# Side-chain preferences at the interface of a minibinder and an MBL fold metallo-hydrolase

The target was an MBL fold metallo-hydrolase from Bacillaceae, possibly a single domain of the protein: MLIKLYLTHLHLDHTIGIPDVWLTGSLPTGGKREQPLKIWGPKGTEKMMVHMNKAYKADLDARDDSGNGNVEGASNVANDIKEGIVYNKKGIEVIAFKVDHKSIEPAFGYRVNYKGHSVVISGDTRYNENLIKFSKGADVVIHEVAAAKPDNESESIANILDLHTTPEEAGKVFS

The starting binder had 73 residues: GRITVDAAVVPFNPSDSDDPSNEKRIAAELSDGAIVVDDDDDDDDDELTLYVASKIRRKDGKASALITTIRFS

Backbone model:
């Protein structure tokens, strides 16, 4: 079983779990992954993983010395991607498309096509026409929505909501 | 070919999961990331499973994950 990770953007809540997926996932008592973890993401993904390798050097070196035998599973291959087809093998097609997450660029949604079916994942985004374009004809669209109650309208909440799609806007995506 | 879709709210509770390789837990840790599980290079059994986590806010204010599992068969 091979796990391939496609990151939508590099905010901390999407990346803070990578060390667990990567390193715990390779343990004999854990995921037992025997091949490198493969990661695709926006520009900066490769650099982030270089620094993660450095941060965990002591553990990685100890695994190599202990004869754990799973050096490949403790490795990773990271790829900075741009919009377009980012994987096209065995009839699986993964397409990255830009979305609008205002505070961080680039941010991607993904379309996955396989055996005549398609799935779109919006990622975190404001309402945007590129997402509508790449959602045409999809069997499934997984789209984010954010809202706050009227009595919780602080400036900090308003700034957060400005990075996302409102319920009304999500309705327009599917109309 | 078929596509099947299943969705469940997964409250994160470390004591409830001993398997760090669980694809649903992995998706929840990466929130809004797509996890593509390629079931090996076995060409004759071409299943593809996607795990997609969506961040949701519960009534108690805690975040949890809605895990959408999509199987192409």
């Amino acid at each position: 079983m091979l796990i391939k990770l496609y990151l939508t953007h590099l905010h901390l809540d999407h990346t803070i779990g990578i060390p667990d997926v990567w390193l715990t996932g390779s343990l004999p008592t854990g995921g037992k992954r025997e091949q490198p973890l493969k990661i695709w993401g926006p520009k900066g993904t490769e650099k982030m993983m270089v620094h993660m390798n450095k941060a965990y050097k002591a553990d990685l070196d100890a695994r190599d010395d202990s004869g754990n035998g799973n050096v490949e599973g403790a490795s990773n291959v990271a790829n900075d991607i741009k919009e377009g087809i980012v994987y096209n093998k065995k009839g699986i097609e993964v397409i990255a498309f830009k979305v609008d997450h205002k505070s961080i660029e680039p941010a991607f949604g993904y379309r996955v096509n396989y055996k005549g079916h398609s799935v779109v994942i919006s990622g975190d985004t404001r309402y945007n026409e590129n997402l509508i374009k790449f959602s045409k004809g999809a069997d499934v669209v997984i789209h984010e929505v954010a809202a706050a109650k009227p009595d919780n309208e602080s400036e900090s909440i308003a700034n957060i909501l400005d990075l996302h799609t409102t319920p009304e806007e999500a309705g327009k995506v599917f109309s | 070919g078929r596509i099947t879709v299943d969705a469940a709210v997964v409250p994160f509770n470390p004591s409830d999961s001993d398997d760090p390789s669980n694809e649903k837990r992995i998706a929840a840790e990466l929130s809004d990331g797509a996890i593509v599980v390629d079931d090996d290079d076995d060409d004759d059994d071409d299943e593809l499973t996607l795990y997609v986590a969506s961040k949701i806010r519960r009534k108690d204010g805690k975040a949890s994950a809605l895990i959408t599992t999509i199987r192409f068969s």

The site combined a helical stretch of the target (D13 to G25), its N-terminal strand (K4 to L7), and a largely hydrophobic strand surface including I92, V112, Y114, V119, I121 and I142. The binder laid its helix against the first, paired its second strand with the next, and covered the hydrophobic surface with its third and fourth strands.

All structures and changes in binding were computed, and none was checked by experiment. Each candidate carried one or more binder mutations and was compared with the reference, the best design up to that point.

## The helix and the turn beyond it

The first candidate combined D19→N, L30→M, D46→V and F72→R, and was predicted to be harmful. It yielded no reliable binding pose, so its contacts could not be read. In the reference, binder L30 had rested on target L5, G17 and I18, and binder F72 on target Y114, H117 and V119. Arginine may have suited that greasy patch poorly, but no one mutation could be blamed.

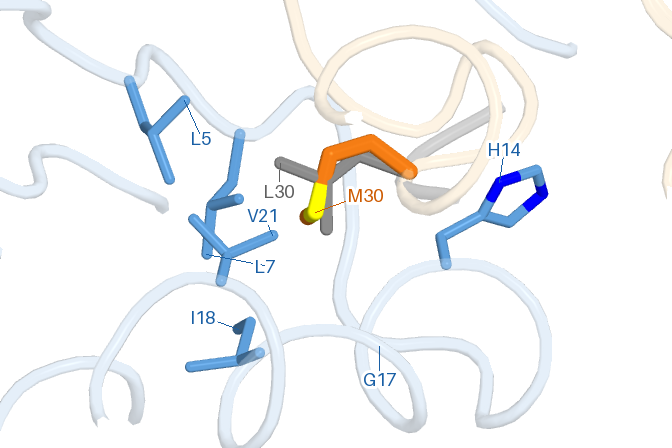
L30→M near target L5, H14, G17 and I18, with the old side chain gray, the new one orange and the target's residues blue. Each close-up shows one of several predicted models, with close polar atoms joined by dashes; a bond that most other predictions lack is treated as absent in the text.

G33→V was predicted to be harmless, leaving binding about the same. The glycine in this turn had only grazed target Y6 and T8, whereas valine reached target I121. The added hydrophobic contact brought no evident benefit, and the mutation was not kept.

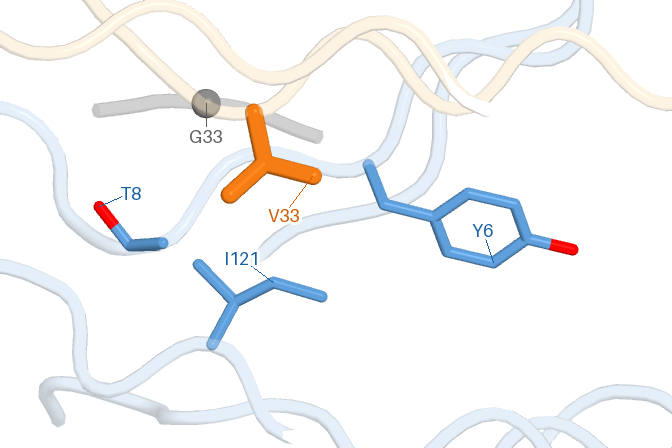
G33→V with target Y6, T8 and I121.

The prediction for D32→L was likewise neutral. The aspartate had lain against target H14, close to the like charge of target D124, while leucine met target G123 and E144. Any relief of repulsion may have been offset by the loss of a salt bridge between binder R25 and target D20.

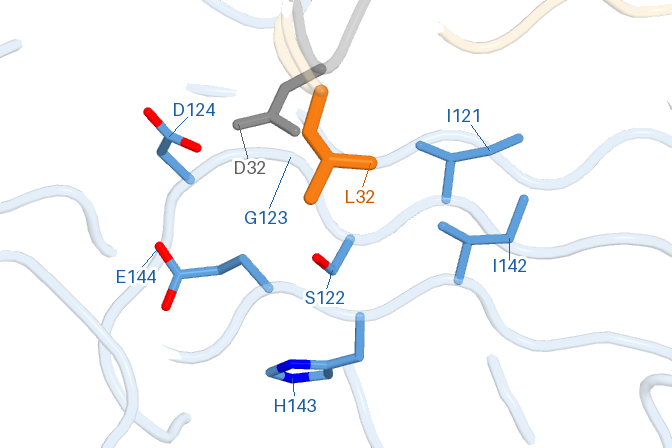
D32→L with target G123, D124 and E144.

With A34→V, the prediction again hardly moved. Alanine, in the second strand, had shared a backbone hydrogen bond with target Y6; valine merely brushed target L5, Y6, L7 and H14. The starting design remained the reference.

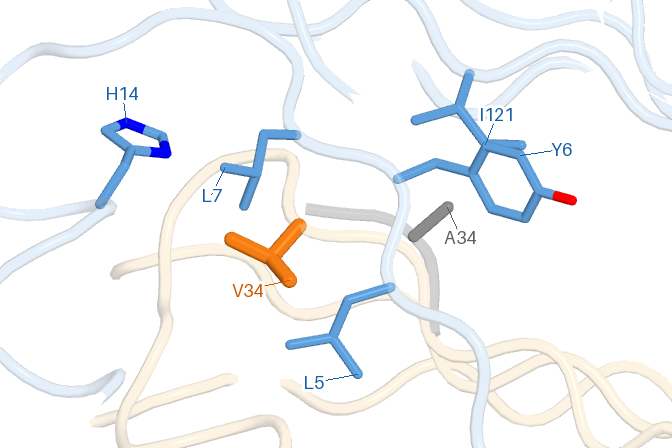
A34→V with target L5, Y6, L7 and H14.

## The sheet and the acidic loop

S54→E, in the third strand, was predicted to be helpful and became the reference. Serine had scarcely reached target I142, and glutamate only skimmed I142, H143 and E144, so local contacts did not explain the gain. Elsewhere, binder E29 and I70 gained packing against target G17 and I142 respectively, and binder D32 a backbone hydrogen bond to target T8.

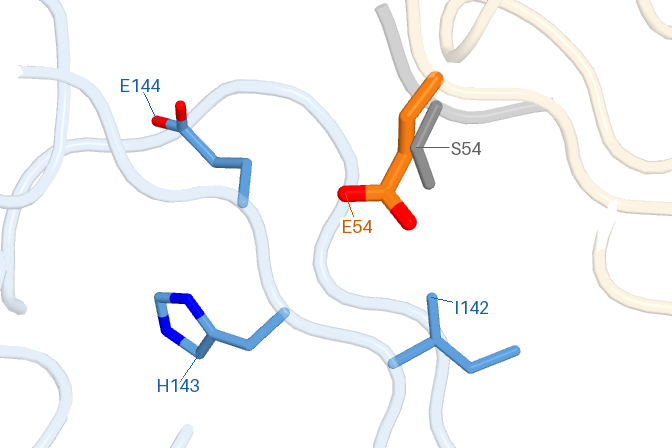
S54→E with target I142, H143 and E144.

At the C-terminal end, F72→Y was predicted to be harmless but no improvement. Tyrosine preserved the ring's contacts with target Y114, H117 and V119, and added packing and a hydrogen bond to the backbone at target V112. The patch apparently accepted a hydroxyl without rewarding it.

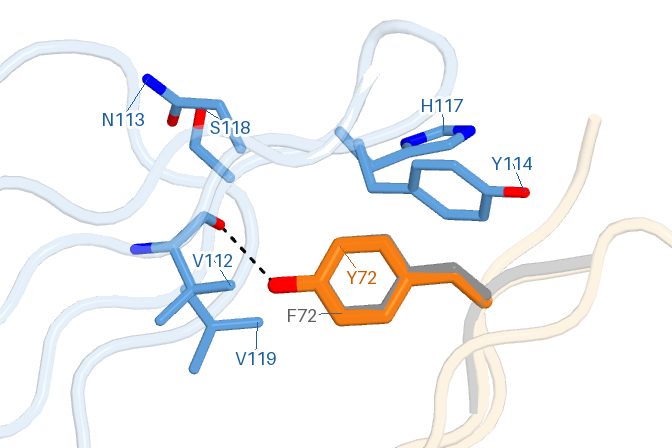
F72→Y with target V112, Y114, H117 and V119.

D40→N made no appreciable predicted difference. Neither residue held a lasting contact with the target, which suggested that this loop charge mattered little. Binder E54 settled against target I142, while binder D39 lost a hydrogen bond to target Y87.

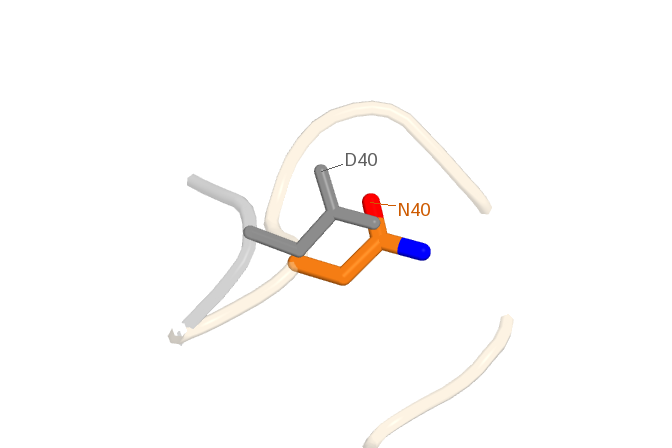
D40→N, with no target residue close enough to be drawn.

Further along the loop, D46→M was also computed to be harmless, and was not retained. Methionine kept the backbone hydrogen bond to target Y114 but exchanged contacts with target K115 for packing on K90 and I92. Lost contacts, including a salt bridge from binder D41 to target K4, may have cancelled any gain.

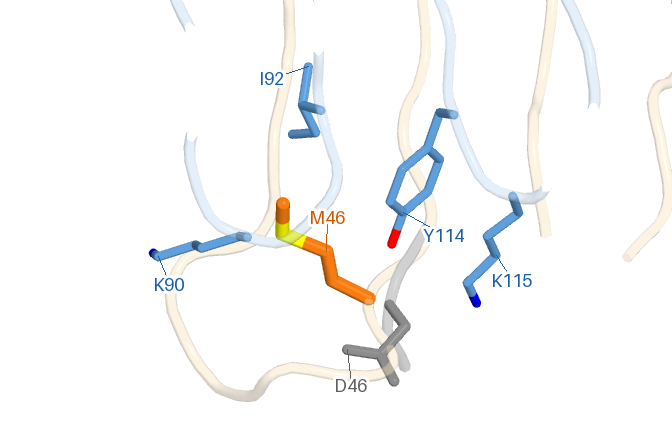
D46→M with target K90, I92, Y114 and K115.

The next mutation, D39→Y, was predicted to be helpful and was carried forward. Aspartate had formed a salt bridge with target K4 and a hydrogen bond with Y87, and touched I92. Tyrosine lay against all of these and made a backbone hydrogen bond to K4. A broad ring probably suited this ledge better than a small charge, while binder D41 and D44 gained salt bridges to target K38 and K90 respectively.

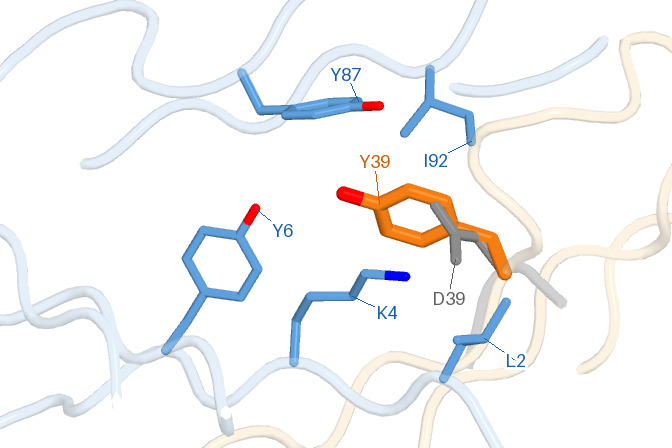
D39→Y with target K4, Y87 and I92.

## The helical face and its surroundings

Together, R2→Q, L30→K, D38→L and L48→M were predicted to be very harmful, and the pose shifted. Binder L30 had nestled among target L5, G17, I18 and V21; lysine kept V21 but turned to a salt bridge with target D20. Binder L38 met target K4 and Y6 instead of I3, while positions 2 and 48 kept their contacts. Losing the hydrophobic anchor was a plausible cause, though it was not isolated.

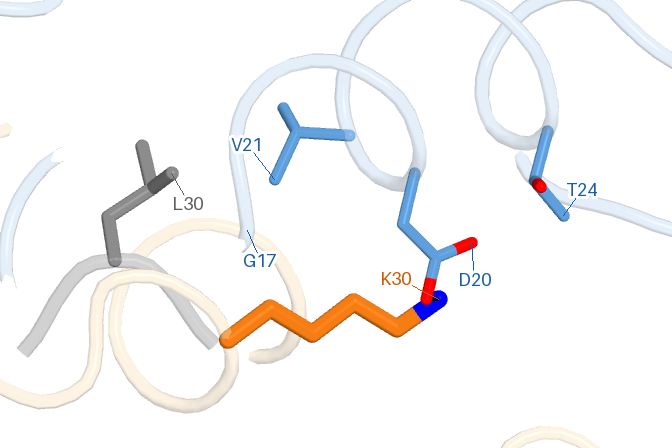
L30→K with target G17, D20 and V21, the old binder laid onto the new pose.

On its own, E29→L was predicted to be harmful. This helical glutamate had rested against target G17 and D20 despite sharing the latter's charge, and leucine made no persistent contact. The packing was apparently worth more than relief from repulsion.

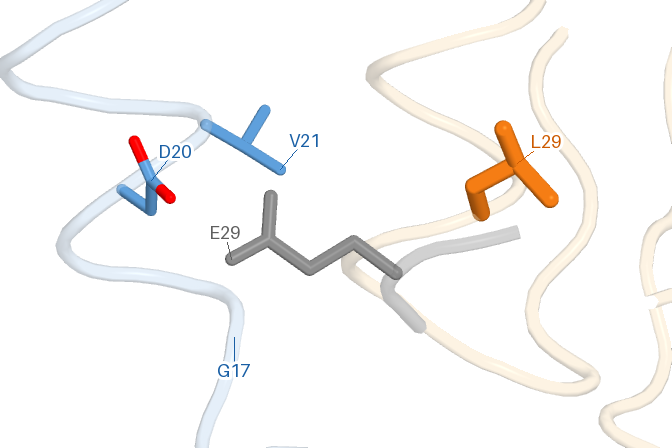
E29→L with target G17, D20 and V21.

A harmful effect was also predicted for K55→R, in the third strand. Both side chains only grazed target D13, leaving no local explanation. Although some contacts appeared elsewhere, binder E29 lost its packing on target G17, and binder L30 and D32 lost backbone hydrogen bonds to target H14 and T8 respectively.

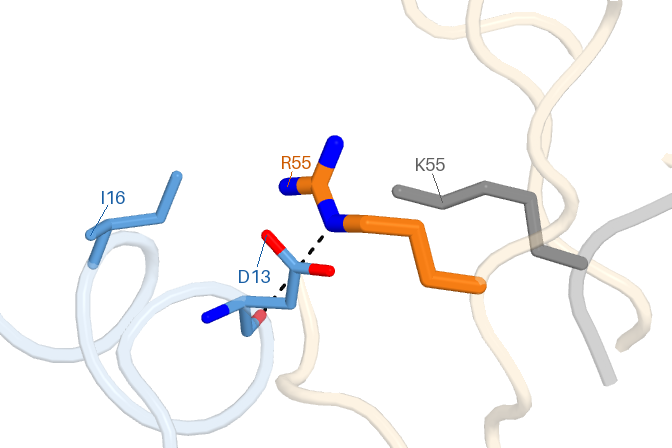
K55→R with target D13 and I16.

## The chain ends and connecting loops

The combination of G1→S, E23→P, D32→G and F72→I was predicted to be helpful and replaced the reference. Binder S1 hydrogen-bonded to target H117, as glycine had, and also to the backbone of K115. Binder P23 kept the contact with target M1, and I72 held target Y114 and H117 but released V119. Glycine at 32 gave up hydrogen bonds to target T8 and H14 and removed the charge near D124, while binder S31 gained hydrogen bonds to target D13 and H14. The credit could not be divided among the mutations.

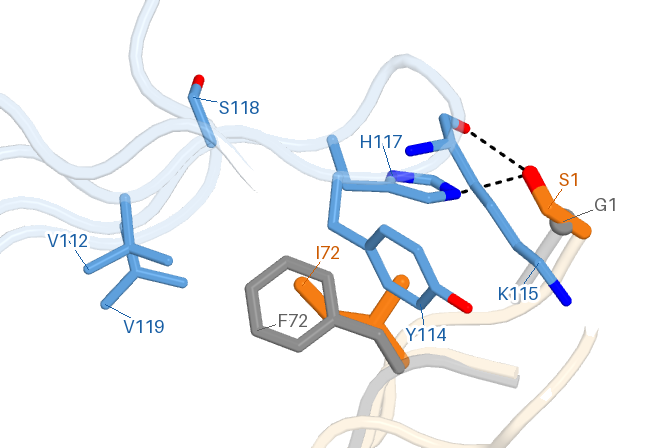
F72→I and G1→S with target Y114, K115, H117 and V119.

For G33→I, A34→Y, D41→Q and D42→Y together, the predicted effect was severely harmful. Binder I33 reached target I121 and G123 but lost part of glycine's hydrogen bonding to target T8 and H14. Binder Y34 leaned on target L5, Q41 forfeited salt bridges to target K4 and K38, and position 42 stayed out of contact. Crowding at the turn or the lost charge pairs could have contributed, although valine had earlier been tolerated at both 33 and 34.

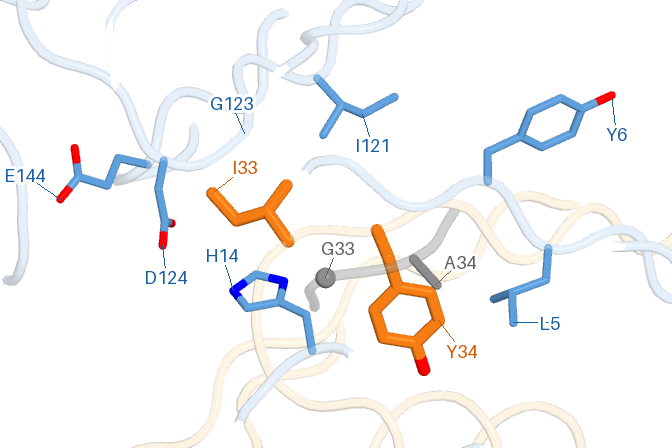
G33→I and A34→Y with target L5, H14, I121 and G123.

D46→P was predicted to be helpful and was adopted. Proline preserved the backbone hydrogen bond to target Y114 and added packing on K90, to which binder D43 gained a backbone hydrogen bond. Since methionine had also reached K90 without benefit, the advantage may have come from proline stiffening the loop.

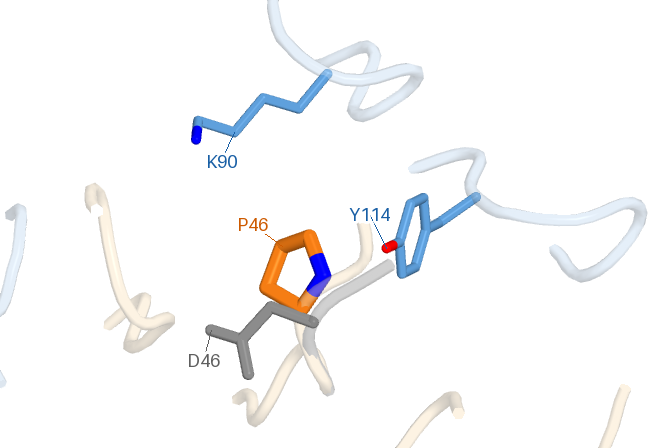
D46→P with target K90 and Y114.

A candidate bearing D19→A, E29→R, V37→G and I70→T was predicted to be harmful. Binder R29 formed a salt bridge with target D20 but left G17. Binder G37 kept its backbone pairing with target K4 while losing Y6, T70 held target V119 but lost I142, and A19 lost a faint contact with target G30 and G31. The new charge pair apparently did not repay the combined losses.

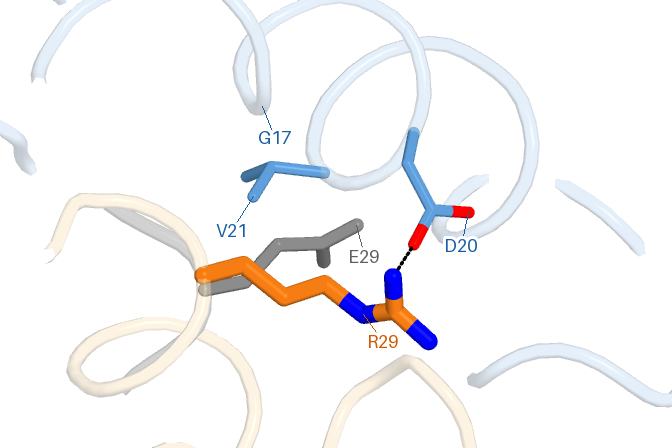
E29→R with target G17, D20 and V21.

P23→V, near the start of the helix, was computed to be harmful. Proline had only brushed target I3, and valine packed against target M1. However, binder P20 lost target T24 and G30, and binder S21 lost target G31. Proline, which fits well in a helix's first turn, may have helped position the preceding loop.

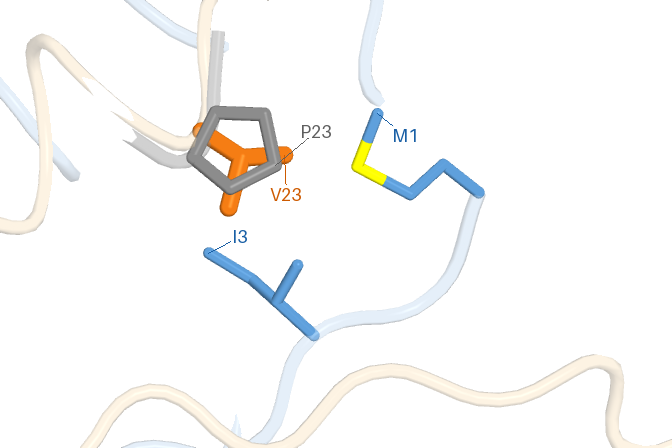
P23→V with target M1 and I3.

## What the target asked of a binder

The best design carried G1→S, E23→P, D32→G, D39→Y, D46→P, S54→E and F72→I. It was predicted to bind far better than the start, with a confidently modelled interface.

Its sequence was: SRITVDAAVVPFNPSDSDDPSNPKRIAAELSGGAIVVDYDDDDDDPELTLYVAEKIRRKDGKASALITTIRIS

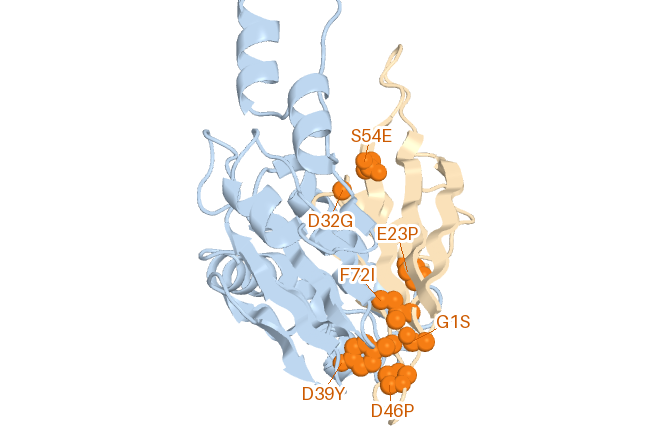
The final complex, with the target pale blue, the binder pale orange and the side chains that differ from the start as orange spheres.

The predictions favored a hydrophobic core. Binder I26 and L30 covered target V21 and its neighbors, I35 and V37 paired with the target's N-terminal strand, and L48, L50, V52 and I70 covered the surface from target I92 to I142. These roles rested mainly on modelled contacts, as none of those residues was mutated alone. Binder position 72 accepted phenylalanine, tyrosine or isoleucine against target Y114 and H117.

At the edges, single mutations supported tyrosine at binder position 39, proline at 46 and 23, glutamate at 54 and 29, and lysine over arginine at 55. Binder R25, D41, D45 and K55 supplied salt bridges to target D20, K4, K115 and D13 respectively.

Extra hydrophobic bulk at binder positions 32 to 34 brought no predicted benefit, and leucine at 29 was disfavored. On the weaker evidence of combined mutations, the predictions also argued against charged residues at 30 or 72, large side chains at 33 and 34 together, and giving up hydrophobic packing at 37 and 70.